# Minibinder variants against holo-[acyl-carrier-protein] synthase

The target is holo-[acyl-carrier-protein] synthase from Mycobacteriaceae.

Target sequence: MTDRIRVGCDLVELDQVAASIATFGDRYLQRVFTPAELDECAGSVARLAARFAAKEAVIKAFAAPEAHFSLRDIEICSTGSAPTLQLFGVTAERARQQGWTRTEVSLSHADCHAMAVVVVTCADTAS

Starting binder sequence: SDDDEIDDELIKKYLKKAVKALKKGKPSGMDVNGLLDVFITLSKDTGLLSINIFYDPSVSEKKLKRKSKLIVKFLKKELKGLMTKVKVNYFVSN

The predicted pose of the binder on its target:
Amino acid sequence: MTDRIRVGCDLVELDQVAASIATFGDRYLQRVFTPAELDECAGSVARLAARFAAKEAVIKAFAAPEAHFSLRDIEICSTGSAPTLQLFGVTAERARQQGWTRTEVSLSHADCHAMAVVVVTCADTAS
Amino acid sequence: SDDDEIDDELIKKYLKKAVKALKKGKPSGMDVNGLLDVFITLSKDTGLLSINIFYDPSVSEKKLKRKSKLIVKFLKKELKGLMTKVKVNYFVSN
Repeated sequence: MTDRIRVGCDLVELDQVAASIATFGDRYLQRVFTPAELDECAGSVARLAARFAAKEAVIKAFAAPEAHFSLRDIEICSTGSAPTLQLFGVTAERARQQGWTRTEVSLSHADCHAMAVVVVTCADTAS
Repeated sequence: SDDDEIDDELIKKYLKKAVKALKKGKPSGMDVNGLLDVFITLSKDTGLLSINIFYDPSVSEKKLKRKSKLIVKFLKKELKGLMTKVKVNYFVSN
């Protein structure tokens, strides 16, 4: 059996996130981001946009167009030298069902955009 | 659109109006029970209209998709000529 690679990538305009914050405030922030993410980003639009892009990249890596996801089930943590990904709830269960064994995430931002790339190693589940 | 820059104040006006209408069960005949939040933004760089819809896990996906089609149709009508592309994202909220 051969491991499969899944990739997701997303590019987010900073003004999309900034406009959402300006218009909807904490309601937007609390709907999209976990408390830990909000604390880590400390109000930085660029950091928040990168996390939004990472959440979208994770959703794309599932390649499951019929599925719907909770953005708060996908958490990006940057306390170490590189960002890491934590999944919760139904999203974590879906990853297990697809055989996700390893995830890597990379974030970047410049000028008007933030981006994220997510690479997933999937083992075939022999169940 | 035939314009690289989009008037921010006009966009805000239409987006606020659309959000209000969606939360109040407009346009006509739409049931908005279980629609928790709608966040709408327009990218100045690309003209991409992003619509992020959050709904209660108990909501029927079939009904939500029907509601969403009406929402998109309404916004395309209100924003015609101000955008180049529409992306609608659906997120379940816990």

All structures here, and all gains, losses and neutral effects, are computed rather than measured.

## T46I

From what the model says, T46I likely diminishes binding sharply. The binder's loop residue Thr46 hydrogen-bonds to target Glu13, and with isoleucine there the complex cannot be placed reliably. Isoleucine keeps the branched shape but lacks the hydroxyl, which suggests that this carboxylate needs a polar partner. The starting design remains the parent sequence.

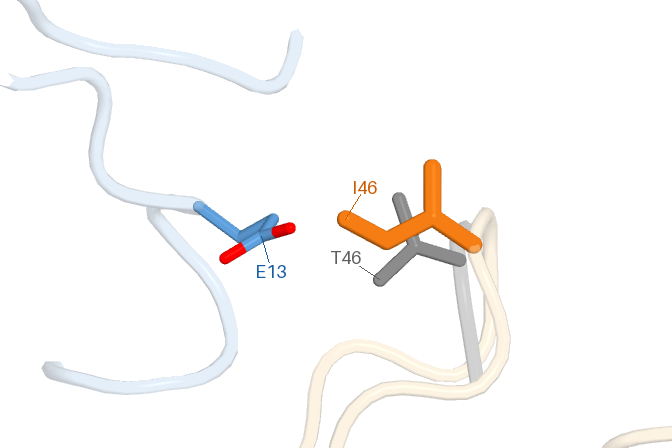
T46I laid onto the parent's pose near target Glu13, with the old side chain gray, the new one orange and target residues blue. Throughout, dashed lines are the polar contacts of just the one model drawn; the discussion ignores those that don't recur across predictions.

## L36E + F54I

In the modelled complex, L36E + F54I is a strongly affinity-reducing change. On neighboring binder strands, Leu36 rests against target Arg31, and Phe54 against target Arg31 and Leu71. The variant has no dependable binding mode and is dropped. Reduced nonpolar cover for these target residues may be responsible, but the two effects cannot be separated.

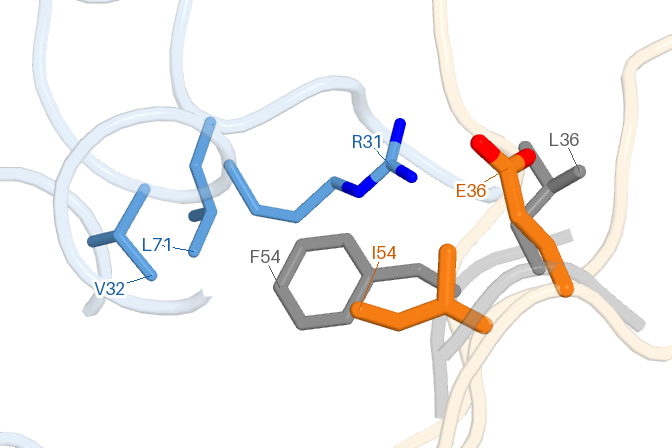
L36E + F54I laid onto the parent's pose, with target Arg31, Val32 and Leu71.

## Y55F

Predicted outcome for Y55F: loss of affinity. Tyr55, in the binder's third strand, makes no consistent target contact, yet removing its hydroxyl leaves the binder's placement uncertain. The contacts do not explain this result, and tyrosine stays.

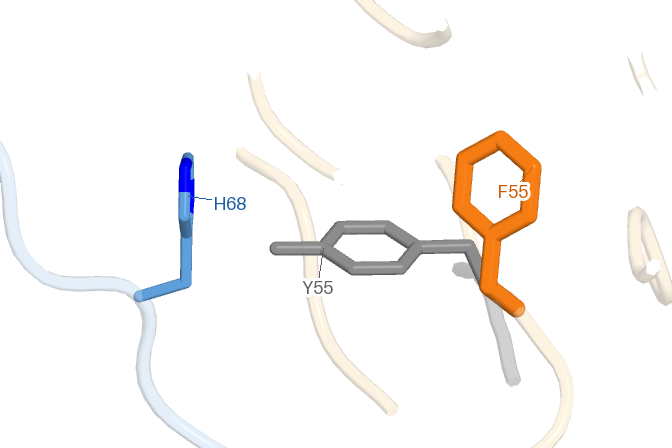
Y55F beside target His68.

## D45K

According to the model, D45K likely enhances binding greatly. The binder's loop residue Asp45 only grazes target Cys112, and Lys45 only grazes target Asp15. Elsewhere, binder Lys85 gains a salt bridge to target Glu13, and binder Phe54 reaches target Val32. Binder Leu36 and Asp37 stop packing against target Arg31 and Arg27, respectively, and binder Ser43 loses its hydrogen bond to Glu13.

A positive charge plausibly suits the target's acidic Glu13 and Asp15 better than a negative one, even without close contact. This variant becomes the parent sequence.

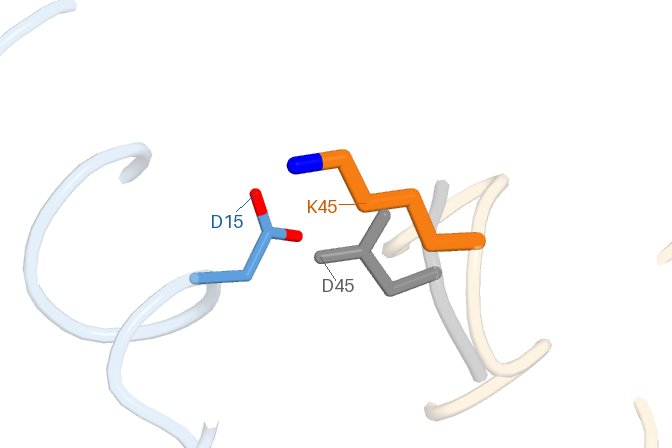
D45K near target Asp15, with the previous binder laid onto the variant's pose.

## F54D + V92Q

For the binder in complex with the target, F54D + V92Q is predicted to reduce affinity severely. Binder Phe54 lies against target Arg31, Val32 and Leu71. Val92, in the binder's fourth strand, contacts target His68 and Phe69 and hydrogen-bonds to the latter, backbone to backbone. No convincing complex emerges, possibly because polar side chains are costly to bury here. Neither substitution is kept.

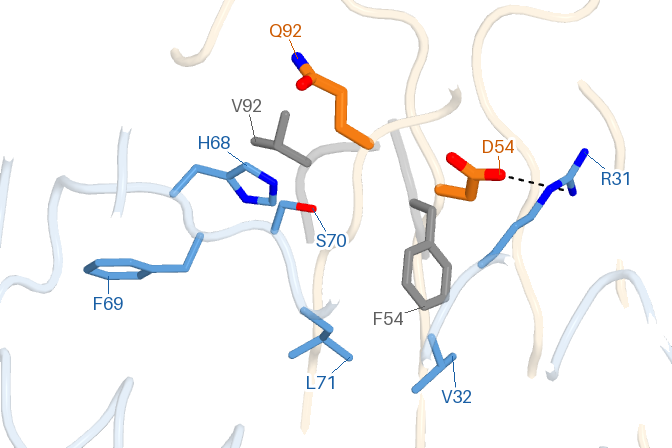
F54D + V92Q with target Arg31, Val32 and His68 through Leu71.

## F39W

Predicted outcome for F39W: a large loss of affinity. Phe39, in the binder's second strand, nestles among the target's helical residues Phe24, Arg27, Tyr28 and Arg31. The tryptophan variant cannot be positioned with confidence and is set aside. Although aromatic, the indole may be too bulky for this site.

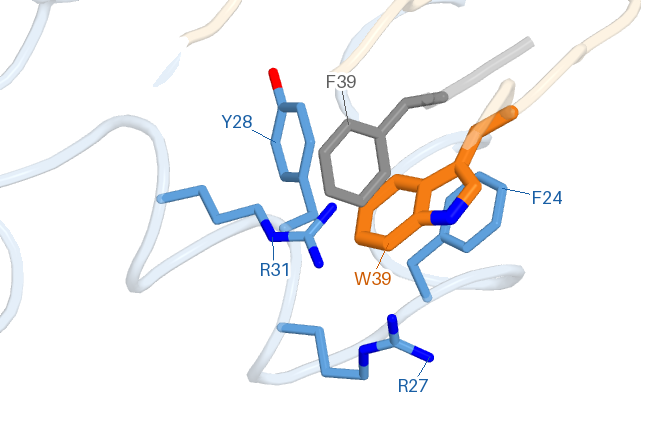
F39W among target Phe24, Arg27, Tyr28 and Arg31.

## L48K + N94L

The model indicates that L48K + N94L likely diminishes binding. In the binder's third strand, Lys48 keeps the backbone hydrogen bond to target Gln16 but loses leucine's packing against target Glu13 and Gln16. At the binder's C-terminus, Leu94 leans on target Ser70, whereas Asn94 hydrogen-bonds to target Ser70 and Asp73.

Other contacts shift both ways: at target Glu13, for example, binder Ser43 regains its hydrogen bond while binder Lys85 loses its salt bridge. Either substitution could carry the cost, and the parent sequence stands.

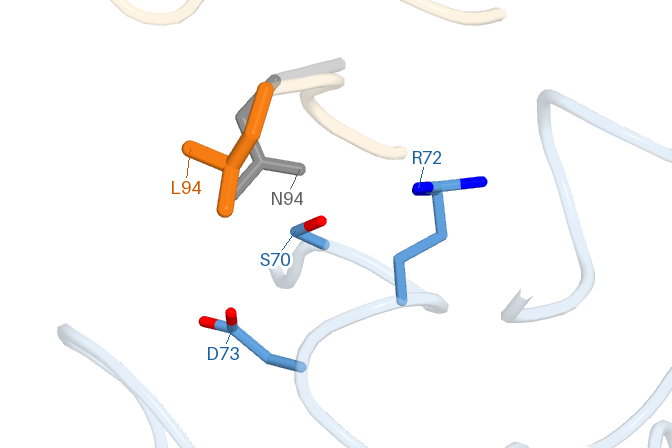
N94L with target Ser70, Arg72 and Asp73.

## F39M

In the computed complex, F39M is a strongly affinity-reducing change. Binder Met39 still reaches target Phe24, Arg27 and Tyr28, but no longer Arg31. Binder Phe54, Tyr55 and Lys85 also lose their respective contacts with target Leu71, His68 and Glu13. A flexible nonpolar chain apparently cannot replace the flat, rigid ring, so Phe39 stays.

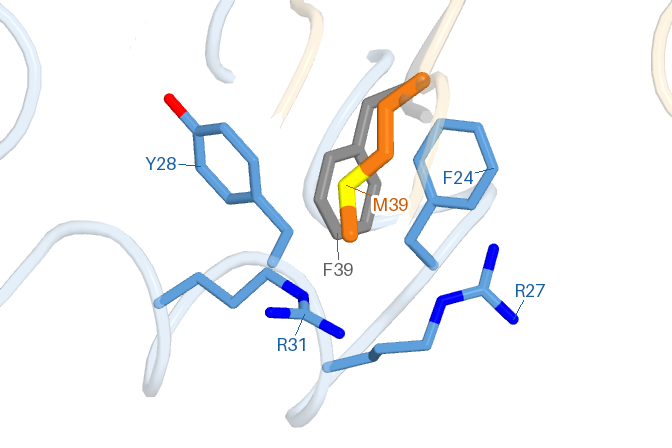
F39M among target Phe24, Arg27, Tyr28 and Arg31.

## F39V

Predicted outcome for F39V: a steep loss of affinity. The variant has no reliable placement and is discarded. Valine is probably too short to span the target surface from Phe24 to Arg31 as binder Phe39 does. Together with tryptophan and methionine, it suggests that the site selects for shape as well as hydrophobicity.

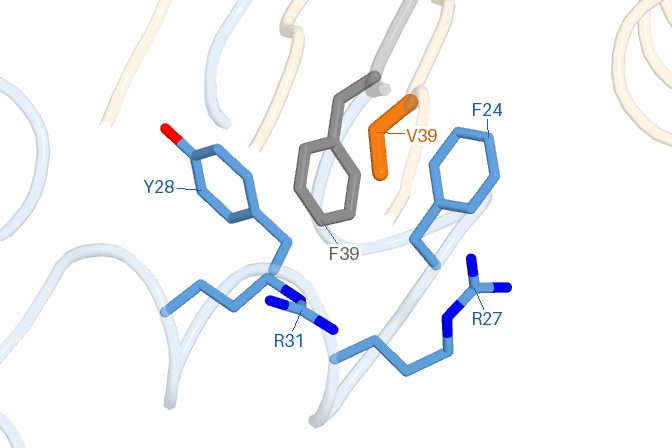
F39V among target Phe24, Arg27, Tyr28 and Arg31.

## F91Y

From what the model says, F91Y likely enhances binding. Phe91, in the binder's fourth strand, sits against target Phe52, Glu56, Ile59 and Leu71. Tyr91 keeps all but the Phe52 contact and adds a hydrogen bond to Glu56, while binder Asn89 loses its own bond to that residue.

Tyrosine seems suited to this mixed surface, offering a ring to the nonpolar residues and a hydroxyl to the carboxylate. F91Y joins the parent sequence.

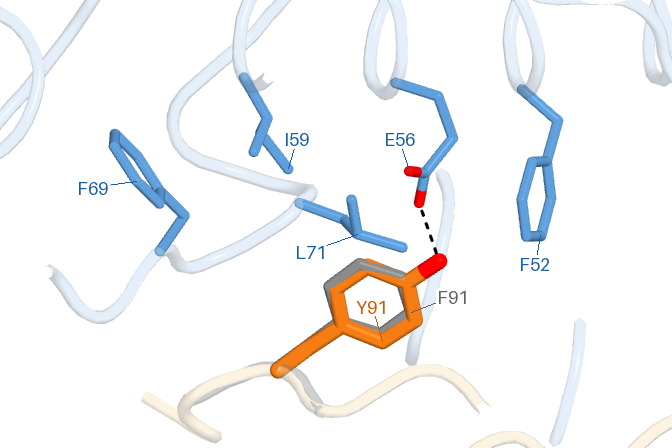
F91Y with target Phe52, Glu56, Ile59, Phe69 and Leu71.

## F54Y

For the bound complex, F54Y is computed to reduce affinity sharply. Binder Tyr54 contacts target Arg31 and Leu71 just as phenylalanine does, and binder Ser93 gains a hydrogen bond to Arg31. However, binder Leu48 and Lys85 lose contacts with target Glu13, and binder Ser50 stops packing against target Gln16.

The local contacts do not explain so large an effect. Unlike the hydroxyl of binder Tyr91, this one finds no evident target partner and may disturb the binder's seating. Phe54 is retained.

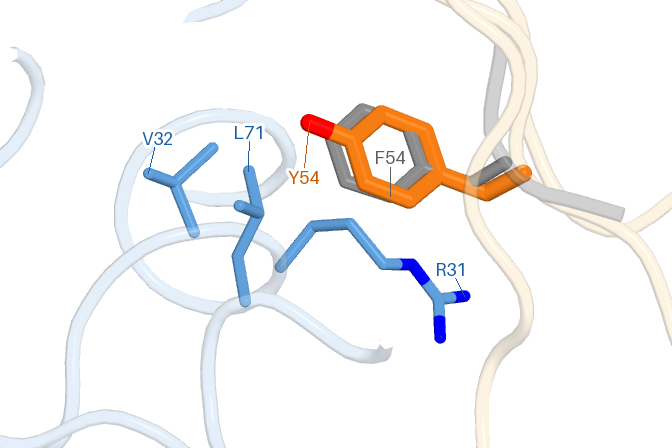
F54Y with target Arg31, Val32 and Leu71.

## F54R + K87Y

Predicted outcome for F54R + K87Y: a large loss of affinity. Replacing binder Phe54 with arginine would put a positive charge beside target Arg31 and Leu71. Replacing binder Lys87, in the fourth strand, removes a charged side chain that brushes target Asp10 and Leu11. Both could be electrostatically unfavorable, but there is no trustworthy structure to check. The pair is dropped.

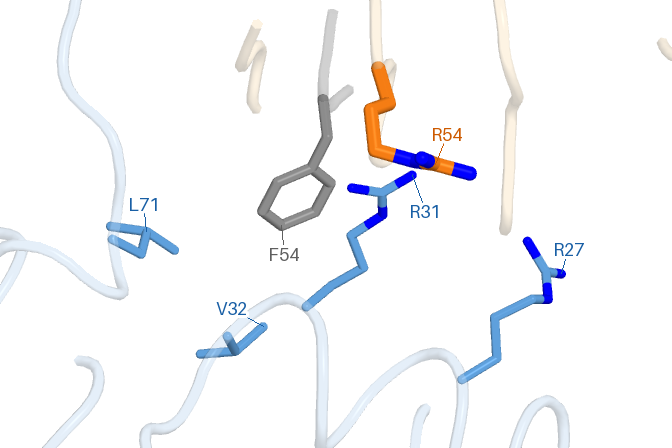
F54R laid onto the parent's pose, with target Arg27, Arg31, Val32 and Leu71.

## D31Q + T46N

According to the model, D31Q + T46N likely enhances binding. In the binder's first strand, Asp31 has no lasting target contact, whereas Gln31 lies against target Arg27. Binder Asn46 gives up threonine's packing against target Glu13 but preserves the hydrogen bond, which an isoleucine side chain cannot make.

Binder Pro27 now settles onto target Ala19, Thr23 and Phe24, and binder Lys23 no longer sits close to the like-charged target Arg27. Binder Thr41 and Leu48 lose packing against target Ala19 and Glu13, respectively. A closer fit along the target helix may explain the gain, though neither substitution can be credited alone. Both enter the parent sequence.

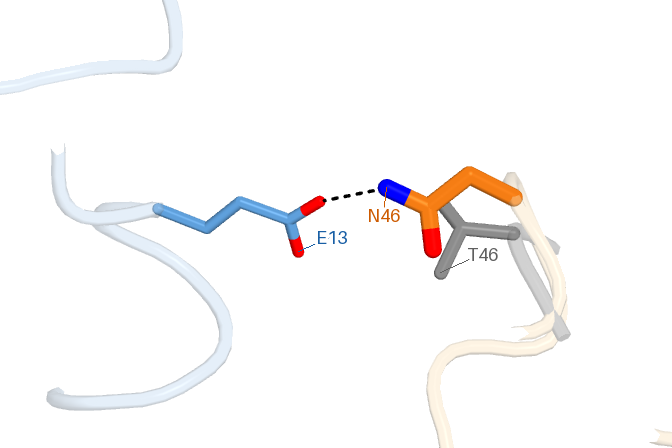
T46N near target Glu13, with the previous binder laid onto the variant's pose.

## V38F + F54Y

In the modelled complex, V38F + F54Y is a strongly affinity-reducing change. Val38, in the binder's second strand, hydrogen-bonds to target Arg27 through its backbone, and binder Phe54 covers target Arg31 and Leu71. The variant finds no well-defined binding mode and is not kept. Since F54Y alone is already very costly, this says little about V38F.

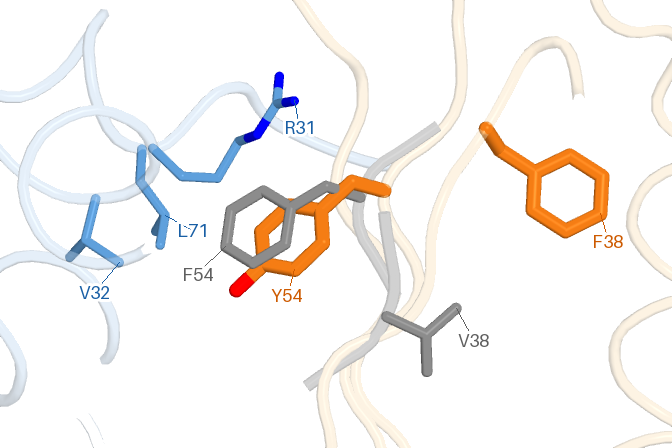
V38F + F54Y laid onto the parent's pose, with target Arg31, Val32 and Leu71.

## N94H

Predicted outcome for N94H: essentially no change in affinity. The binder's terminal Asn94 hydrogen-bonds to target Ser70, while His94 only skims target Arg31, Ser70 and Arg72. That bond appears to contribute little, perhaps because water readily replaces it at a chain end. The parent sequence keeps Asn94.

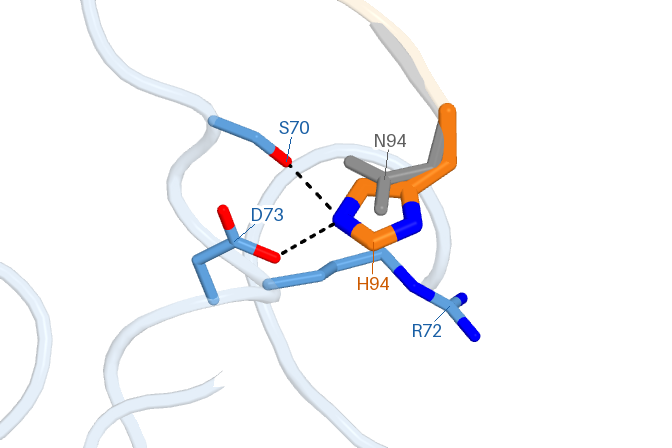
N94H with target Ser70, Arg72 and Asp73.

## S43K

The model suggests that S43K likely has no appreciable effect on binding. Ser43, in the binder's second strand, hardly reaches target Glu13, whereas Lys43 lies against it and forms a salt bridge. Meanwhile, binder Asn46 loses its hydrogen bond to Glu13, and binder Lys45 and Lys87 lose salt bridges to target Asp15 and Asp10, respectively. The gain and losses seem to cancel, and Ser43 stays.

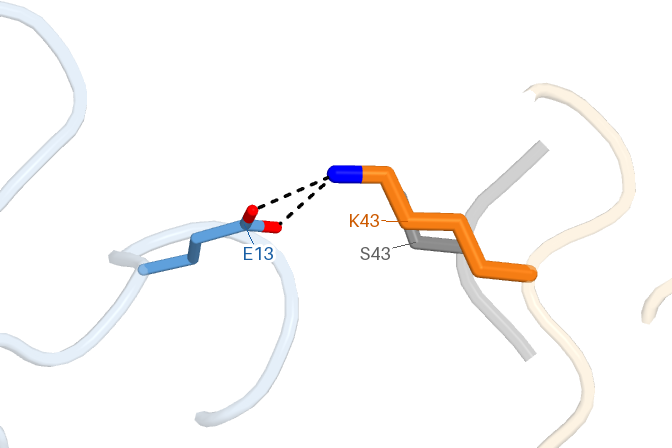
S43K beside target Glu13.

## D37I

For the binder in complex with the target, D37I is a predicted affinity-reducing change. Asp37, in the binder's second strand, forms salt bridges with target Arg27 and Arg31, while Ile37 makes only glancing contact with Arg31. Target Arg27 also loses its hydrogen bonds to the backbone of binder Met30 and Val38, and its packing with binder Gln31. The carboxylate probably both balances the arginines and holds Arg27 in position. Asp37 is retained.

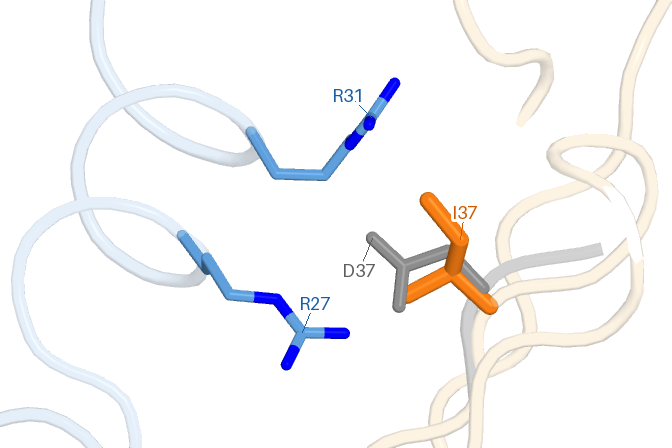
D37I with target Arg27 and Arg31.

## P27A + Y90I

Predicted outcome for P27A + Y90I: gain of affinity. Both binder positions keep their partners: loop residue Ala27 rests on target Ala19, Thr23 and Phe24, and strand residue Ile90 on target His68. In the binder's second helix, Glu61 gains a hydrogen bond to His68, Leu64 packs against it, and Lys65 forms a salt bridge with target Glu66. Binder Tyr55 loses its His68 contacts, and binder Val92 its packing against target Phe69.

The smaller residue at binder position 90 may let that helix approach the target loop, but neither substitution is tested alone. Both are carried forward.

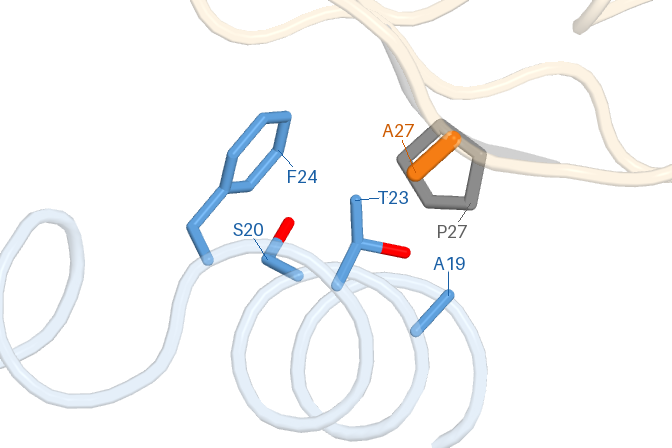
P27A with target Ala19, Ser20, Thr23 and Phe24.

## P27A + D31Q + D45K + T46N + Y90I + F91Y

The best design overall combines these six substitutions. Its interface is confidently modelled, and it is predicted to bind far better than the starting design.

Final sequence: SDDDEIDDELIKKYLKKAVKALKKGKASGMQVNGLLDVFITLSKKNGLLSINIFYDPSVSEKKLKRKSKLIVKFLKKELKGLMTKVKVNIYVSN

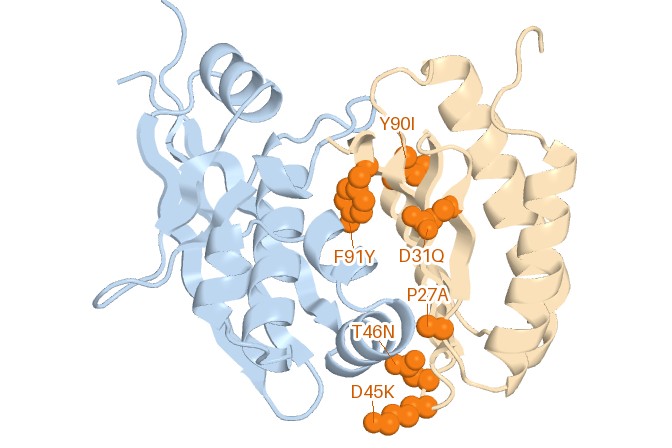
The whole final complex, with the target pale blue, the binder pale orange and side chains that differ from the start as orange spheres.

Against this target, the predictions favor phenylalanine at binder positions 39 and 54, covering the target's Phe24 to Arg31 surface and Leu71. They favor tyrosine at binder position 91, where it combines nonpolar packing with a hydrogen bond to target Glu56.

Around these rings, the preferred binder offers an acidic residue at 37 for target Arg27 and Arg31, lysine rather than aspartate at 45 near the acidic patch, and a hydrogen-bond donor at 46 for target Glu13. Binder Val92 pairs with the backbone of target Phe69 and Ser70. Binder Gln31 with Asn46, and Ala27 with Ile90, are supported only as pairs.

The predictions argue against larger, smaller or more flexible replacements for binder Phe39, even an added hydroxyl on Phe54, removal of the hydroxyl from Tyr55, and a nonpolar side chain such as isoleucine at 37 or 46. They also show no benefit from a new salt bridge that comes at the expense of existing polar contacts.